The starting design is a 69-residue minibinder that lays its first helix across the target, the IS66 family insertion sequence element accessory protein TnpB, and reaches it again with a later loop. All structures and effects on binding described here are computed predictions, not laboratory measurements.

Target sequence: MMTANINHPVYLATGVTDMRKSIDGLAVIVSECLALNPLSGSLFVFCNRQRDKIKILHWDGSGFWLYYKRLEKGRFQWPKVSNNESVNLTRQQLNWLLDGLQLEQKQAHRALQYQTVT

Starting binder sequence: GLSKREARRIKFFAEYTSKVNPEAGKRIRRVIEKASGDDKILKKIAKAMPVFARKDLEKNAEKIEKILQ

Modelled complex:
């Protein structure tokens, strides 16, 4: 469950991930490609080429969880870095990502634009 | 010598196996300990570790033990 009080570090796998991969395939990507520990309790976030699907891999001490979300409209705003690197996210950045928002929304708060109202 | 990717594979499988099947985990750790400092043997161990081995942990330990024979 992603609502617990425990702060899990969040890592986003940059680039495209084949969403046909299961828990085992994603765990291997974390360990061998991202050089991170899939058993650490961190959340590892992956996205497909079309950017309408993500999976989140999480080890909870006794097993792996795989969370899956499909956007019915729009696309996840994924970083364009493609060299098998990870990006550490805050929980707020993860929440923005899951809603299809830009990860840099903190800077955008100071530049809010007024919409023209008829 | 032993690449960073090979070392990460060894570390992951040893840790995973130890958490899921402690007896198989002990067997794997013993082989790794005996191979300590011998990168050629460690590379053979890394290659013998299957990418998807969840259901066959005892067979994987047996396979890895045979590398020392």
């Amino acid at each position: 469950m992603m609502t617990a009080n425990i702060n899990h570090p969040v890592y986003l796998a940059t680039g495209v991930t084949d969403m046909r991969k299961s828990i085992d395939g994603l765990a291997v990507i974390v360990s061998e490609c991202l050089a991170l520990n899939p058993l650490s309790g961190s959340l590892f976030v992956f996205c497909n080429r079309q950017r309408d699907k993500i999976k989140i891999l999480h080890w909870d001490g006794s097993g792996f969880w795989l969370y899956y979300k499909r956007l019915e409209k729009g696309r996840f705003q994924w970083p364009k870095v493609s060299n098998n690197e990870s990006v550490n996210l805050t929980r707020q950045q993860l929440n923005w990502l899951l809603d299809g928002l830009q990860l840099e929304q903190k800077q955008a708060h100071r530049a809010l634009q007024y919409q023209t109202v008829t | 010598g032993l690449s960073k990717r090979e070392a990460r594979r060894i570390k992951f499988f040893a840790e995973y196996t130890s958490k899921v099947n402690p007896e198989a985990g002990k067997r794997i750790r013993r082989v790794i300990e005996k191979a300590s400092g011998d990168d050629k043997i460690l590379k053979k161990i890394a290659k013998a570790m299957p990418v998807f081995a969840r259901k066959d942990l005892e067979k994987n330990a047996e396979k890895i033990e045979k590398i020392l024979q």

At one end of the binder's helix, Arg5 and Arg9 form salt bridges with the target's Glu32, while Arg8 hydrogen-bonds to the backbone of Ser31 and Glu32 and rests against Ala35. In the middle, the binder's Phe12 lies against Ser31, Pro38 and Leu39, and its Glu15 hydrogen-bonds to Asn37. The binder's Glu15, Tyr16 and Lys19 gather around the target's Leu39, with Tyr16 also reaching Phe64 and Lys19 reaching Trp59. From the binder's loop, Val51 meets the target's Val28 and Phe52 meets Asp24. This design is the first lead.

The first mutant combines Glu15Tyr, Tyr16Val and Arg54Lys, and its predicted interface is much less stable. It cannot be placed reliably on the target, so its contacts are unknown. Arg54 had no steady partner, which makes the helix mutations the likelier cause: they remove the carboxylate that bonded to the target's Asn37 and the ring that covered Leu39 and Phe64.

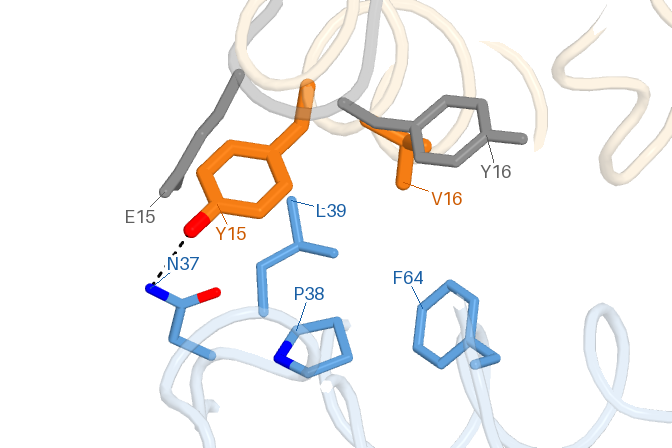
Glu15Tyr and Tyr16Val near Asn37, Pro38, Leu39 and Phe64, with old side chains in gray, new ones in orange and target residues in blue. Throughout, dashed lines are the polar contacts of just the one model drawn; the text counts only contacts that most of the models share.

With Arg8Glu, Val51Ser and Phe52Leu introduced, predicted affinity falls, and the binding geometry becomes uncertain. Glutamate cannot donate the hydrogen bonds Arg8 gave the target's backbone, and it brings negative charge near Glu32. The loop mutations also reduce the nonpolar surface offered to the target's Val28 and Asp24, so either region could be responsible.

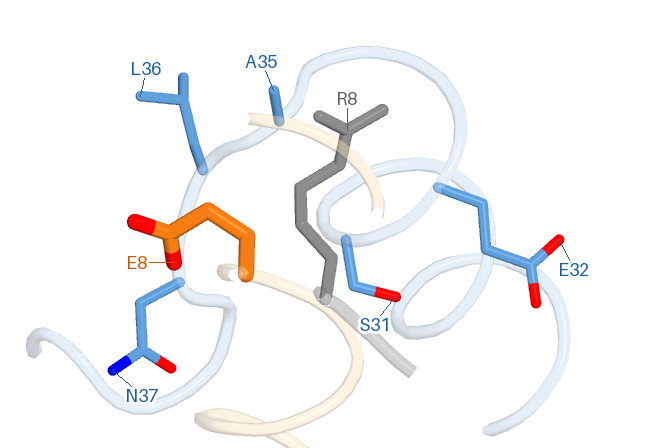
Arg8Glu beside the target's Ser31, Glu32 and Ala35.

With Arg8Asn, Phe12Gln and Lys19Glu installed, the binder is expected to be far inferior. No dependable pose emerges. Asparagine is probably too short for Arg8's backbone bonds, glutamine offers the target's Pro38 and Leu39 an amide in place of a ring, and glutamate reverses the charge beside Trp59.

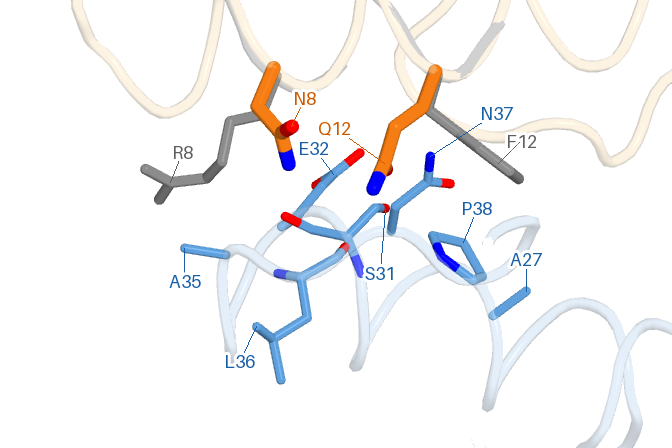
Phe12Gln and Arg8Asn, overlaid on the earlier design's pose, near the target's Ser31, Glu32 and Pro38.

Carrying Arg9Lys, Lys19Leu and Arg54Met, the binder forms a weaker predicted interaction than the current lead, with no trustworthy placement. Lysine keeps the charge that paired with the target's Glu32 but lacks arginine's forked head, while leucine shortens the side chain that spanned Leu39 and Trp59. Their effects cannot be separated from the loop mutation's.

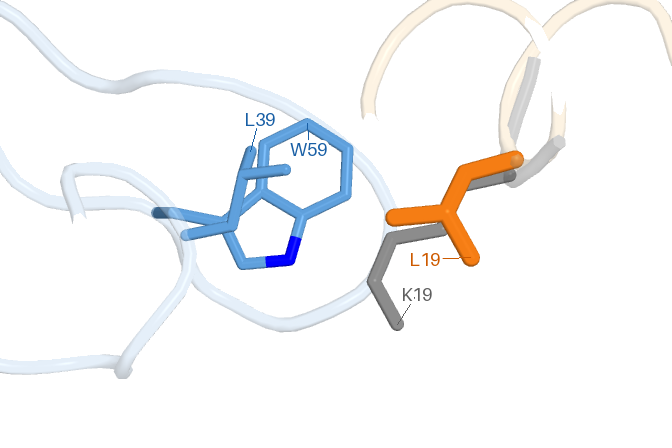
Lys19Leu beside the target's Leu39 and Trp59.

The modelled interface after Phe12Val, Lys19Trp and Phe52Arg is much less stable, and the pose is unresolved. Valine probably cannot fill the space Phe12 occupied over the target's Ser31, Pro38 and Leu39. The mutant also adds bulk beside Trp59 and gives up the loop's aromatic ring; a positive charge offered to Asp24 does not rescue the combination.

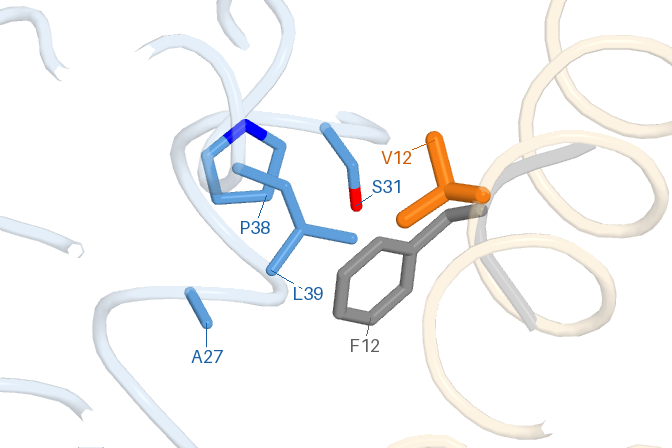
Phe12Val, overlaid on the earlier design's pose, with the target's Ala27, Ser31, Pro38 and Leu39.

With Phe13Arg alone, predicted affinity rises. Neither residue touches the target steadily at this helix position, so the effect appears indirect. The binder's Phe52 gains contact with the target's Phe64, while Arg8 loses its hydrogen bond to the Ser31 backbone. The loop may be seated better, though the contacts do not show why. This mutant becomes the current lead.

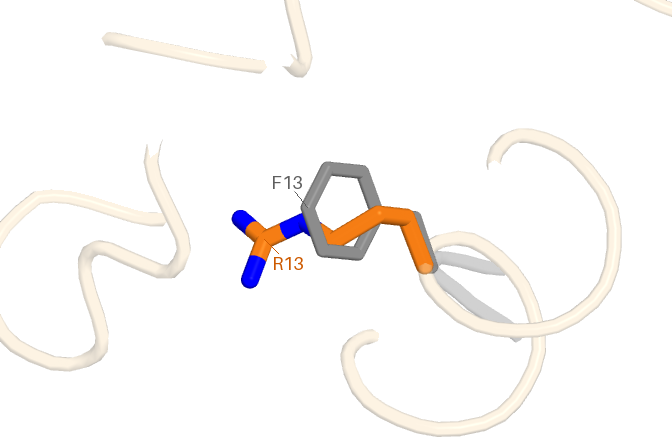
Phe13Arg, with no target residue close enough to be drawn.

With Arg8Phe, Phe12Ala and Lys19Arg installed, the binder is predicted to be far inferior, and its position on the target is unclear. Phenylalanine cannot reproduce Arg8's hydrogen bond to the target's Glu32 backbone, and alanine removes the ring that in the current lead spans Ala27, Ser31, Pro38 and Leu39. Both look more disruptive than the conservative exchange at position 19.

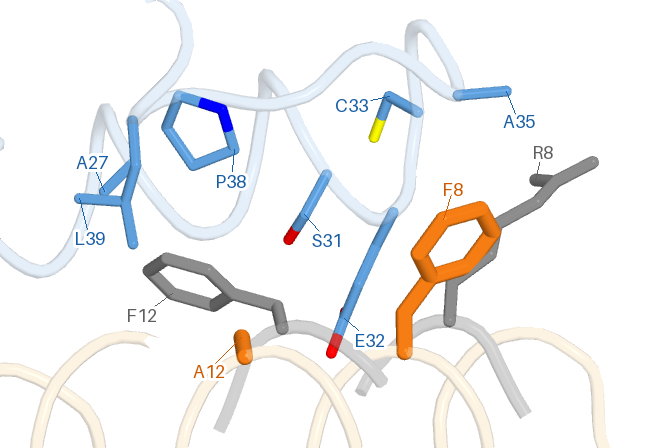
Arg8Phe and Phe12Ala among the target's Ala27, Ser31, Glu32, Pro38 and Leu39.

Carrying only Lys19Arg, the binder forms a predicted interaction that roughly matches the current lead's. Arginine stays against the target's Leu39 and adds a hydrogen bond to its backbone, but leaves Trp59. In the binder's loop, Val51 gains the target's Asp24 and Phe52 loses Phe64. These trades seem to cancel, and the mutation is not kept. Its neutrality points to positions 8 and 12 as the trouble in the previous mutant.

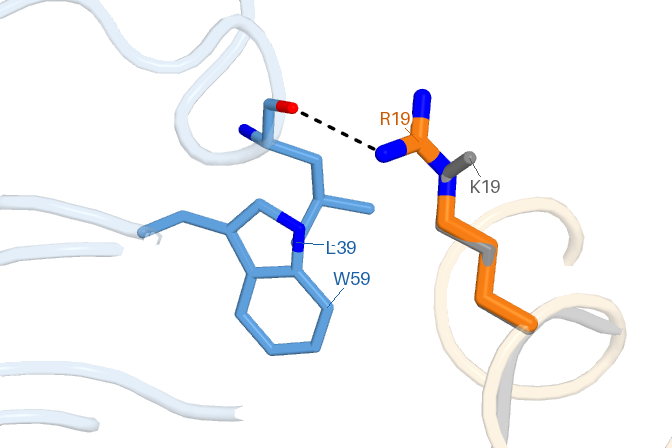
Lys19Arg alongside the target's Leu39 and Trp59.

The predicted interface after Arg5Asn, Arg9Asn and Lys19Ser is much less stable. The short, neutral asparagines only graze the target's Glu32, and the salt bridges disappear. Ser19 retains Trp59 but not Leu39. The binder's Arg8 also lets go of Glu32, bonding to the Ser31 backbone instead, and Phe12 picks up Leu36 and Asn37. Losing the hold on Glu32 is a likely cause, though Ser19 may contribute.

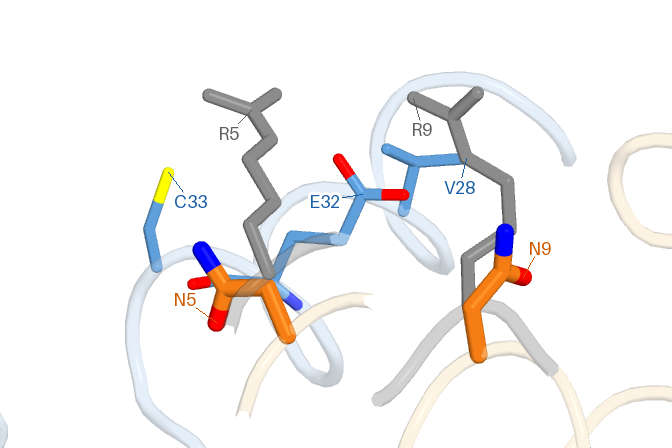
Arg5Asn and Arg9Asn near the target's Val28, Glu32 and Cys33.

With Lys19Arg, Met49Leu and Val51Lys introduced, predicted affinity rises sharply. Arg19 again trades the target's Trp59 for a hydrogen bond to the Leu39 backbone. Loop positions 49 and 51 make no steady target contact, either in the current lead or in the mutant. Since Lys19Arg alone was neutral, the gain presumably needs one or both loop mutations, perhaps together with it. They may help position the binder's Phe52, which here lies against the target's Asp24, Ala27, Val28 and Phe64, but that is an inference. All three are carried forward, with Phe13Arg, as the current lead.

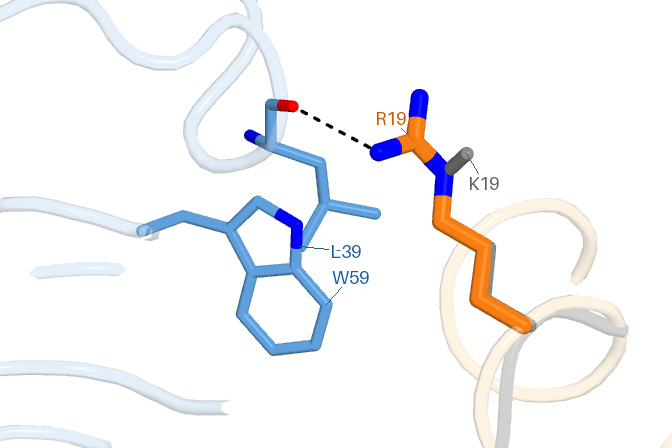
Lys19Arg next to the target's Leu39 and Trp59.

With Arg8Lys, Arg19Leu and Phe52Trp installed, the binder is expected to be far inferior, and it finds no reliable pose. Lysine may not bridge the backbone of the target's Ser31 and Glu32 as arginine does, leucine cannot hydrogen-bond to Leu39, and tryptophan may be too large for the site between Val28 and Phe64.

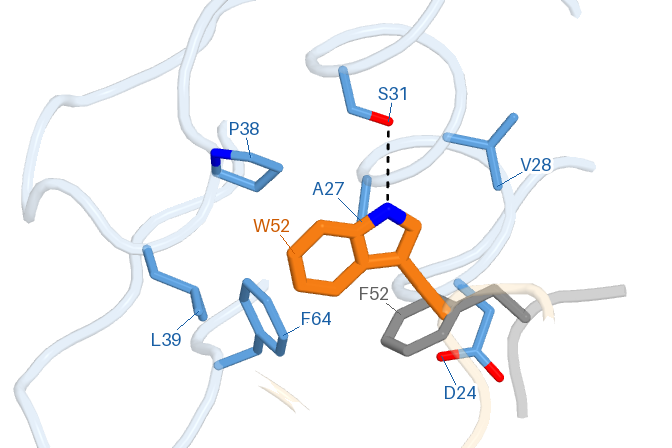
Phe52Trp among the target's Asp24, Ala27, Val28 and Phe64.

Carrying Arg9Val, Arg19Leu and Arg54Pro, the binder forms a far weaker predicted interaction than the current lead. Its placement is uncertain, but the new side chains can supply neither Arg9's salt bridge to the target's Glu32 nor Arg19's bond to Leu39. Arg54 only brushed Asp24, although proline could distort the loop near the binder's Phe52.

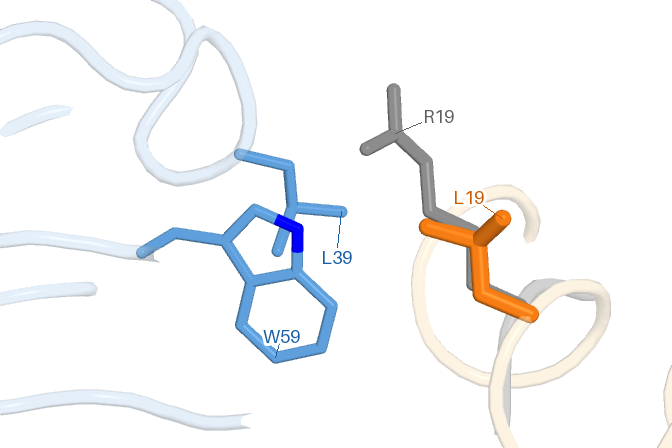
Arg19Leu beside the target's Leu39 and Trp59.

The modelled interface after Arg9Trp, Phe12Tyr and Arg19Tyr is much less stable. Trp9 rests against the target's Ser31 and Glu32 without a salt bridge, and the binder's Arg5 loses Glu32 too. Tyr12 keeps Pro38 but moves from Ala27, Ser31 and Leu39 to Leu36 and Asn37, while Tyr19 leaves Leu39 for Trp59 and Ser62. New loop contacts with the target's Val28 and Pro38 apparently cannot repay the lost polar anchors.

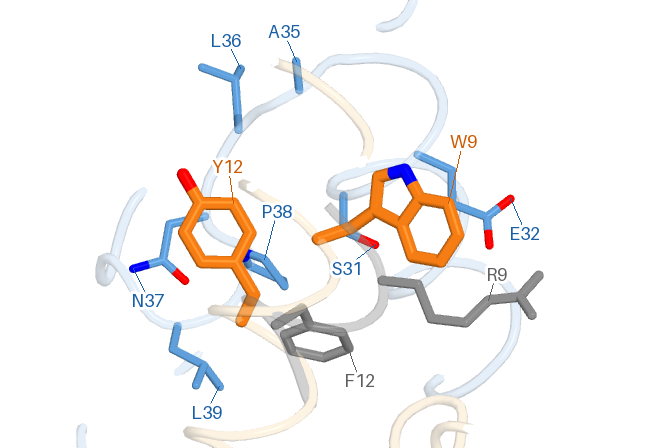
Phe12Tyr and Arg9Trp near the target's Ser31, Glu32, Asn37 and Pro38.

With Arg5Lys, Glu15Trp and Phe52Lys introduced, predicted affinity falls steeply, leaving no credible pose. Lys5 could in principle still pair with the target's Glu32. The more drastic changes replace Asn37's carboxylate partner with a bulky ring and put a charge on the largely nonpolar patch of Ala27, Val28 and Phe64, though neither is tested alone.

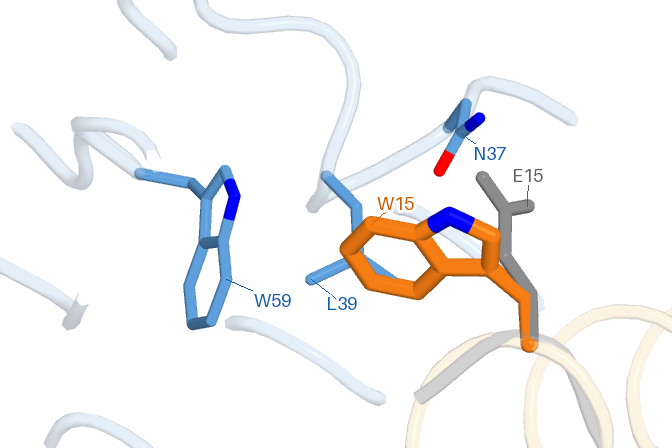
Glu15Trp, overlaid on the earlier design's pose, with the target's Asn37, Leu39 and Trp59.

With Ala53Asp installed, the binder is predicted to be about equivalent. Alanine only skimmed the target's Asp24, and aspartate puts a like charge close to it, with little apparent net cost. The binder's Phe12 exchanges Ala27 and Leu39 for Leu36 and Asn37, and its Lys51 gains Val28. This loop position seems tolerant, but the current lead stays.

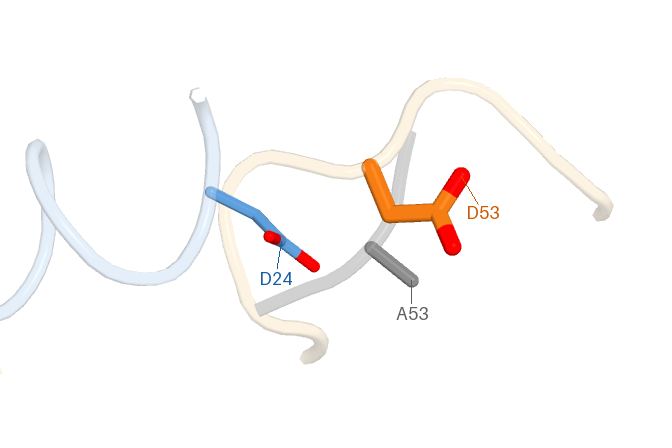
Ala53Asp beside the target's Asp24.

Carrying Arg8Glu, Val20Ile and Arg54Lys, the binder forms a far weaker predicted interaction than the current lead and cannot be positioned with confidence. Val20 and Arg54 had only glancing contact with the target's Trp59 and Asp24, respectively, and both change conservatively. Suspicion therefore falls on Arg8Glu, which again removes the backbone hydrogen bonds and sets an acid near the target's Glu32.

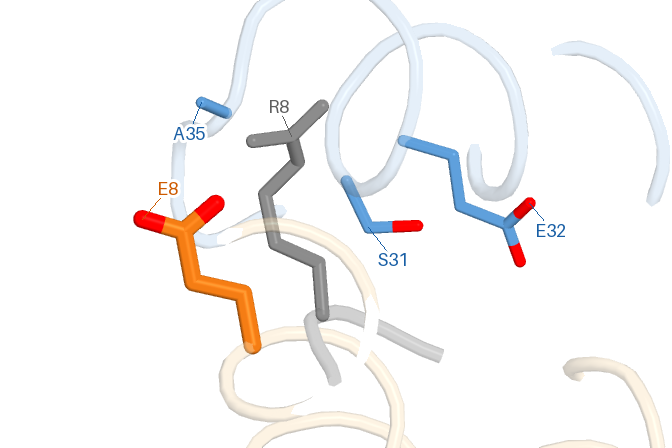
Arg8Glu near the target's Ser31, Glu32 and Ala35.

The predicted interface after Arg5Tyr, Ala53Ser and Arg54Lys is less stable. Tyr5 still leans on the target's Glu32 but cannot form a salt bridge. Ser53 and Lys54 give up the faint contact with Asp24, and the binder's Phe52 slips off Ala27 and Val28. The cost could come from the helix, the loop or both.

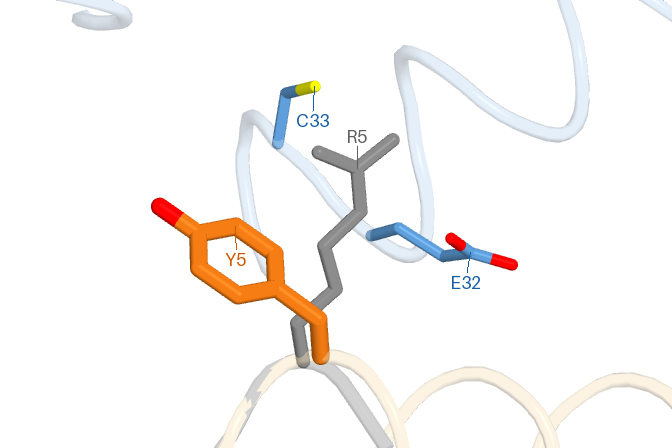
Arg5Tyr beside the target's Glu32 and Cys33.

With Phe12Tyr, Arg13Val and Arg19Glu introduced, predicted affinity drops greatly. Tyr12 keeps the target's Ser31, Pro38 and Leu39 but loses Ala27, and Val13 lacks Arg13's light touch on Glu32. Glu19 meets Trp59, leaving Leu39 and its backbone hydrogen bond behind. In the loop, the binder's Phe52 also loses Ala27, while Lys51 gains Val28. Removing two arginines may matter as much as adding the hydroxyl.

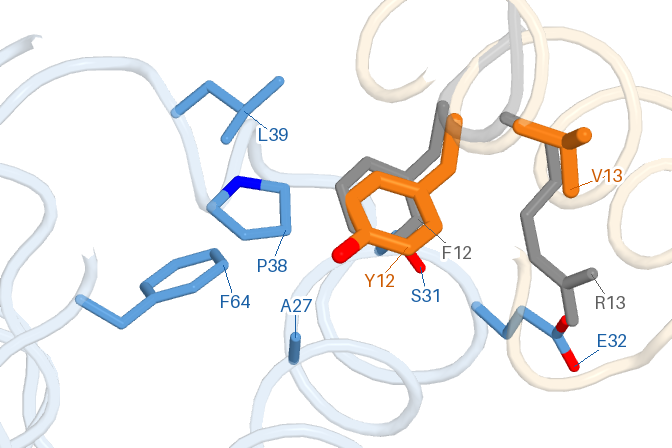
Phe12Tyr and Arg13Val near the target's Ala27, Ser31, Glu32, Pro38 and Leu39.

With Phe12Arg alone, the binder is expected to be far inferior. Arginine retains the target's Ser31 and reaches Asn37, but abandons Ala27, Pro38 and Leu39. The binder's Arg5 also loses its salt bridge, and Arg8 no longer lies against Ser31 and Glu32, although Phe52 gains Pro38. This single mutation suggests that the ring at position 12 both covers a nonpolar patch and holds the helix where its arginines can engage.

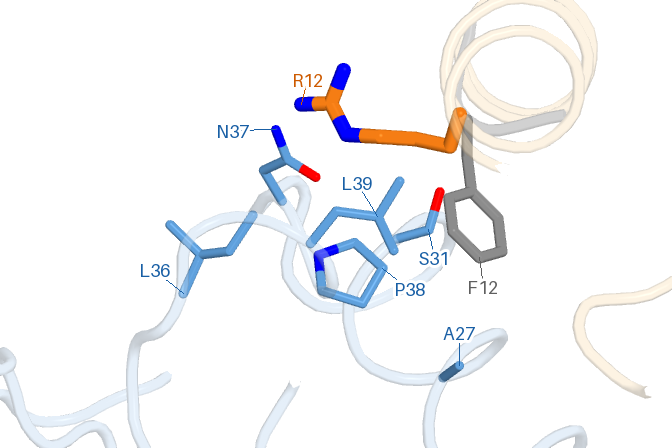
Phe12Arg among the target's Ala27, Ser31, Asn37, Pro38 and Leu39.

The best design overall carries Phe13Arg, Lys19Arg, Met49Leu and Val51Lys. It is predicted to bind far better than the starting design, with a confidently modelled interface.

Final binder sequence: GLSKREARRIKFRAEYTSRVNPEAGKRIRRVIEKASGDDKILKKIAKALPKFARKDLEKNAEKIEKILQ

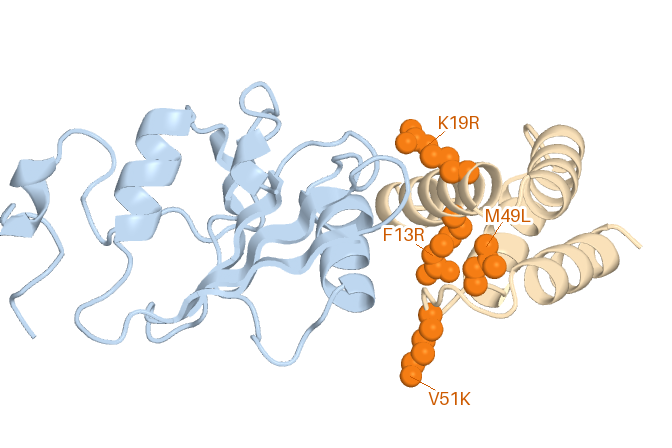
The whole final complex, with the target in pale blue, the binder in pale orange and the side chains that differ from the start as orange spheres.

For this target, the predictions favor a nonpolar center flanked by polar anchors. The binder's Phe12 should cover the target's Ala27, Ser31, Pro38 and Leu39, with Phe52 against Asp24, Ala27, Val28 and Phe64, and Tyr16 against Leu39 and Phe64. Arginines at binder positions 5 and 9 suit the charge of the target's Glu32, and Arg8 suits the backbone of Ser31 and Glu32. Further along the binder, Glu15 supplies a hydrogen bond to Asn37, and position 19 favors a long basic side chain beside Leu39. Away from steady contact, the predictions favor Arg13 and, in combination with Arg19, the loop pair Leu49 and Lys51.

They disfavor a charge at position 12, the one loss traced to a single mutation. On the weaker evidence of combined mutations, they also argue against an acid at 8 or 19, neutral residues at 5 and 9, and replacing Phe12, Glu15, Tyr16 or Phe52, even where the substitute looks similar.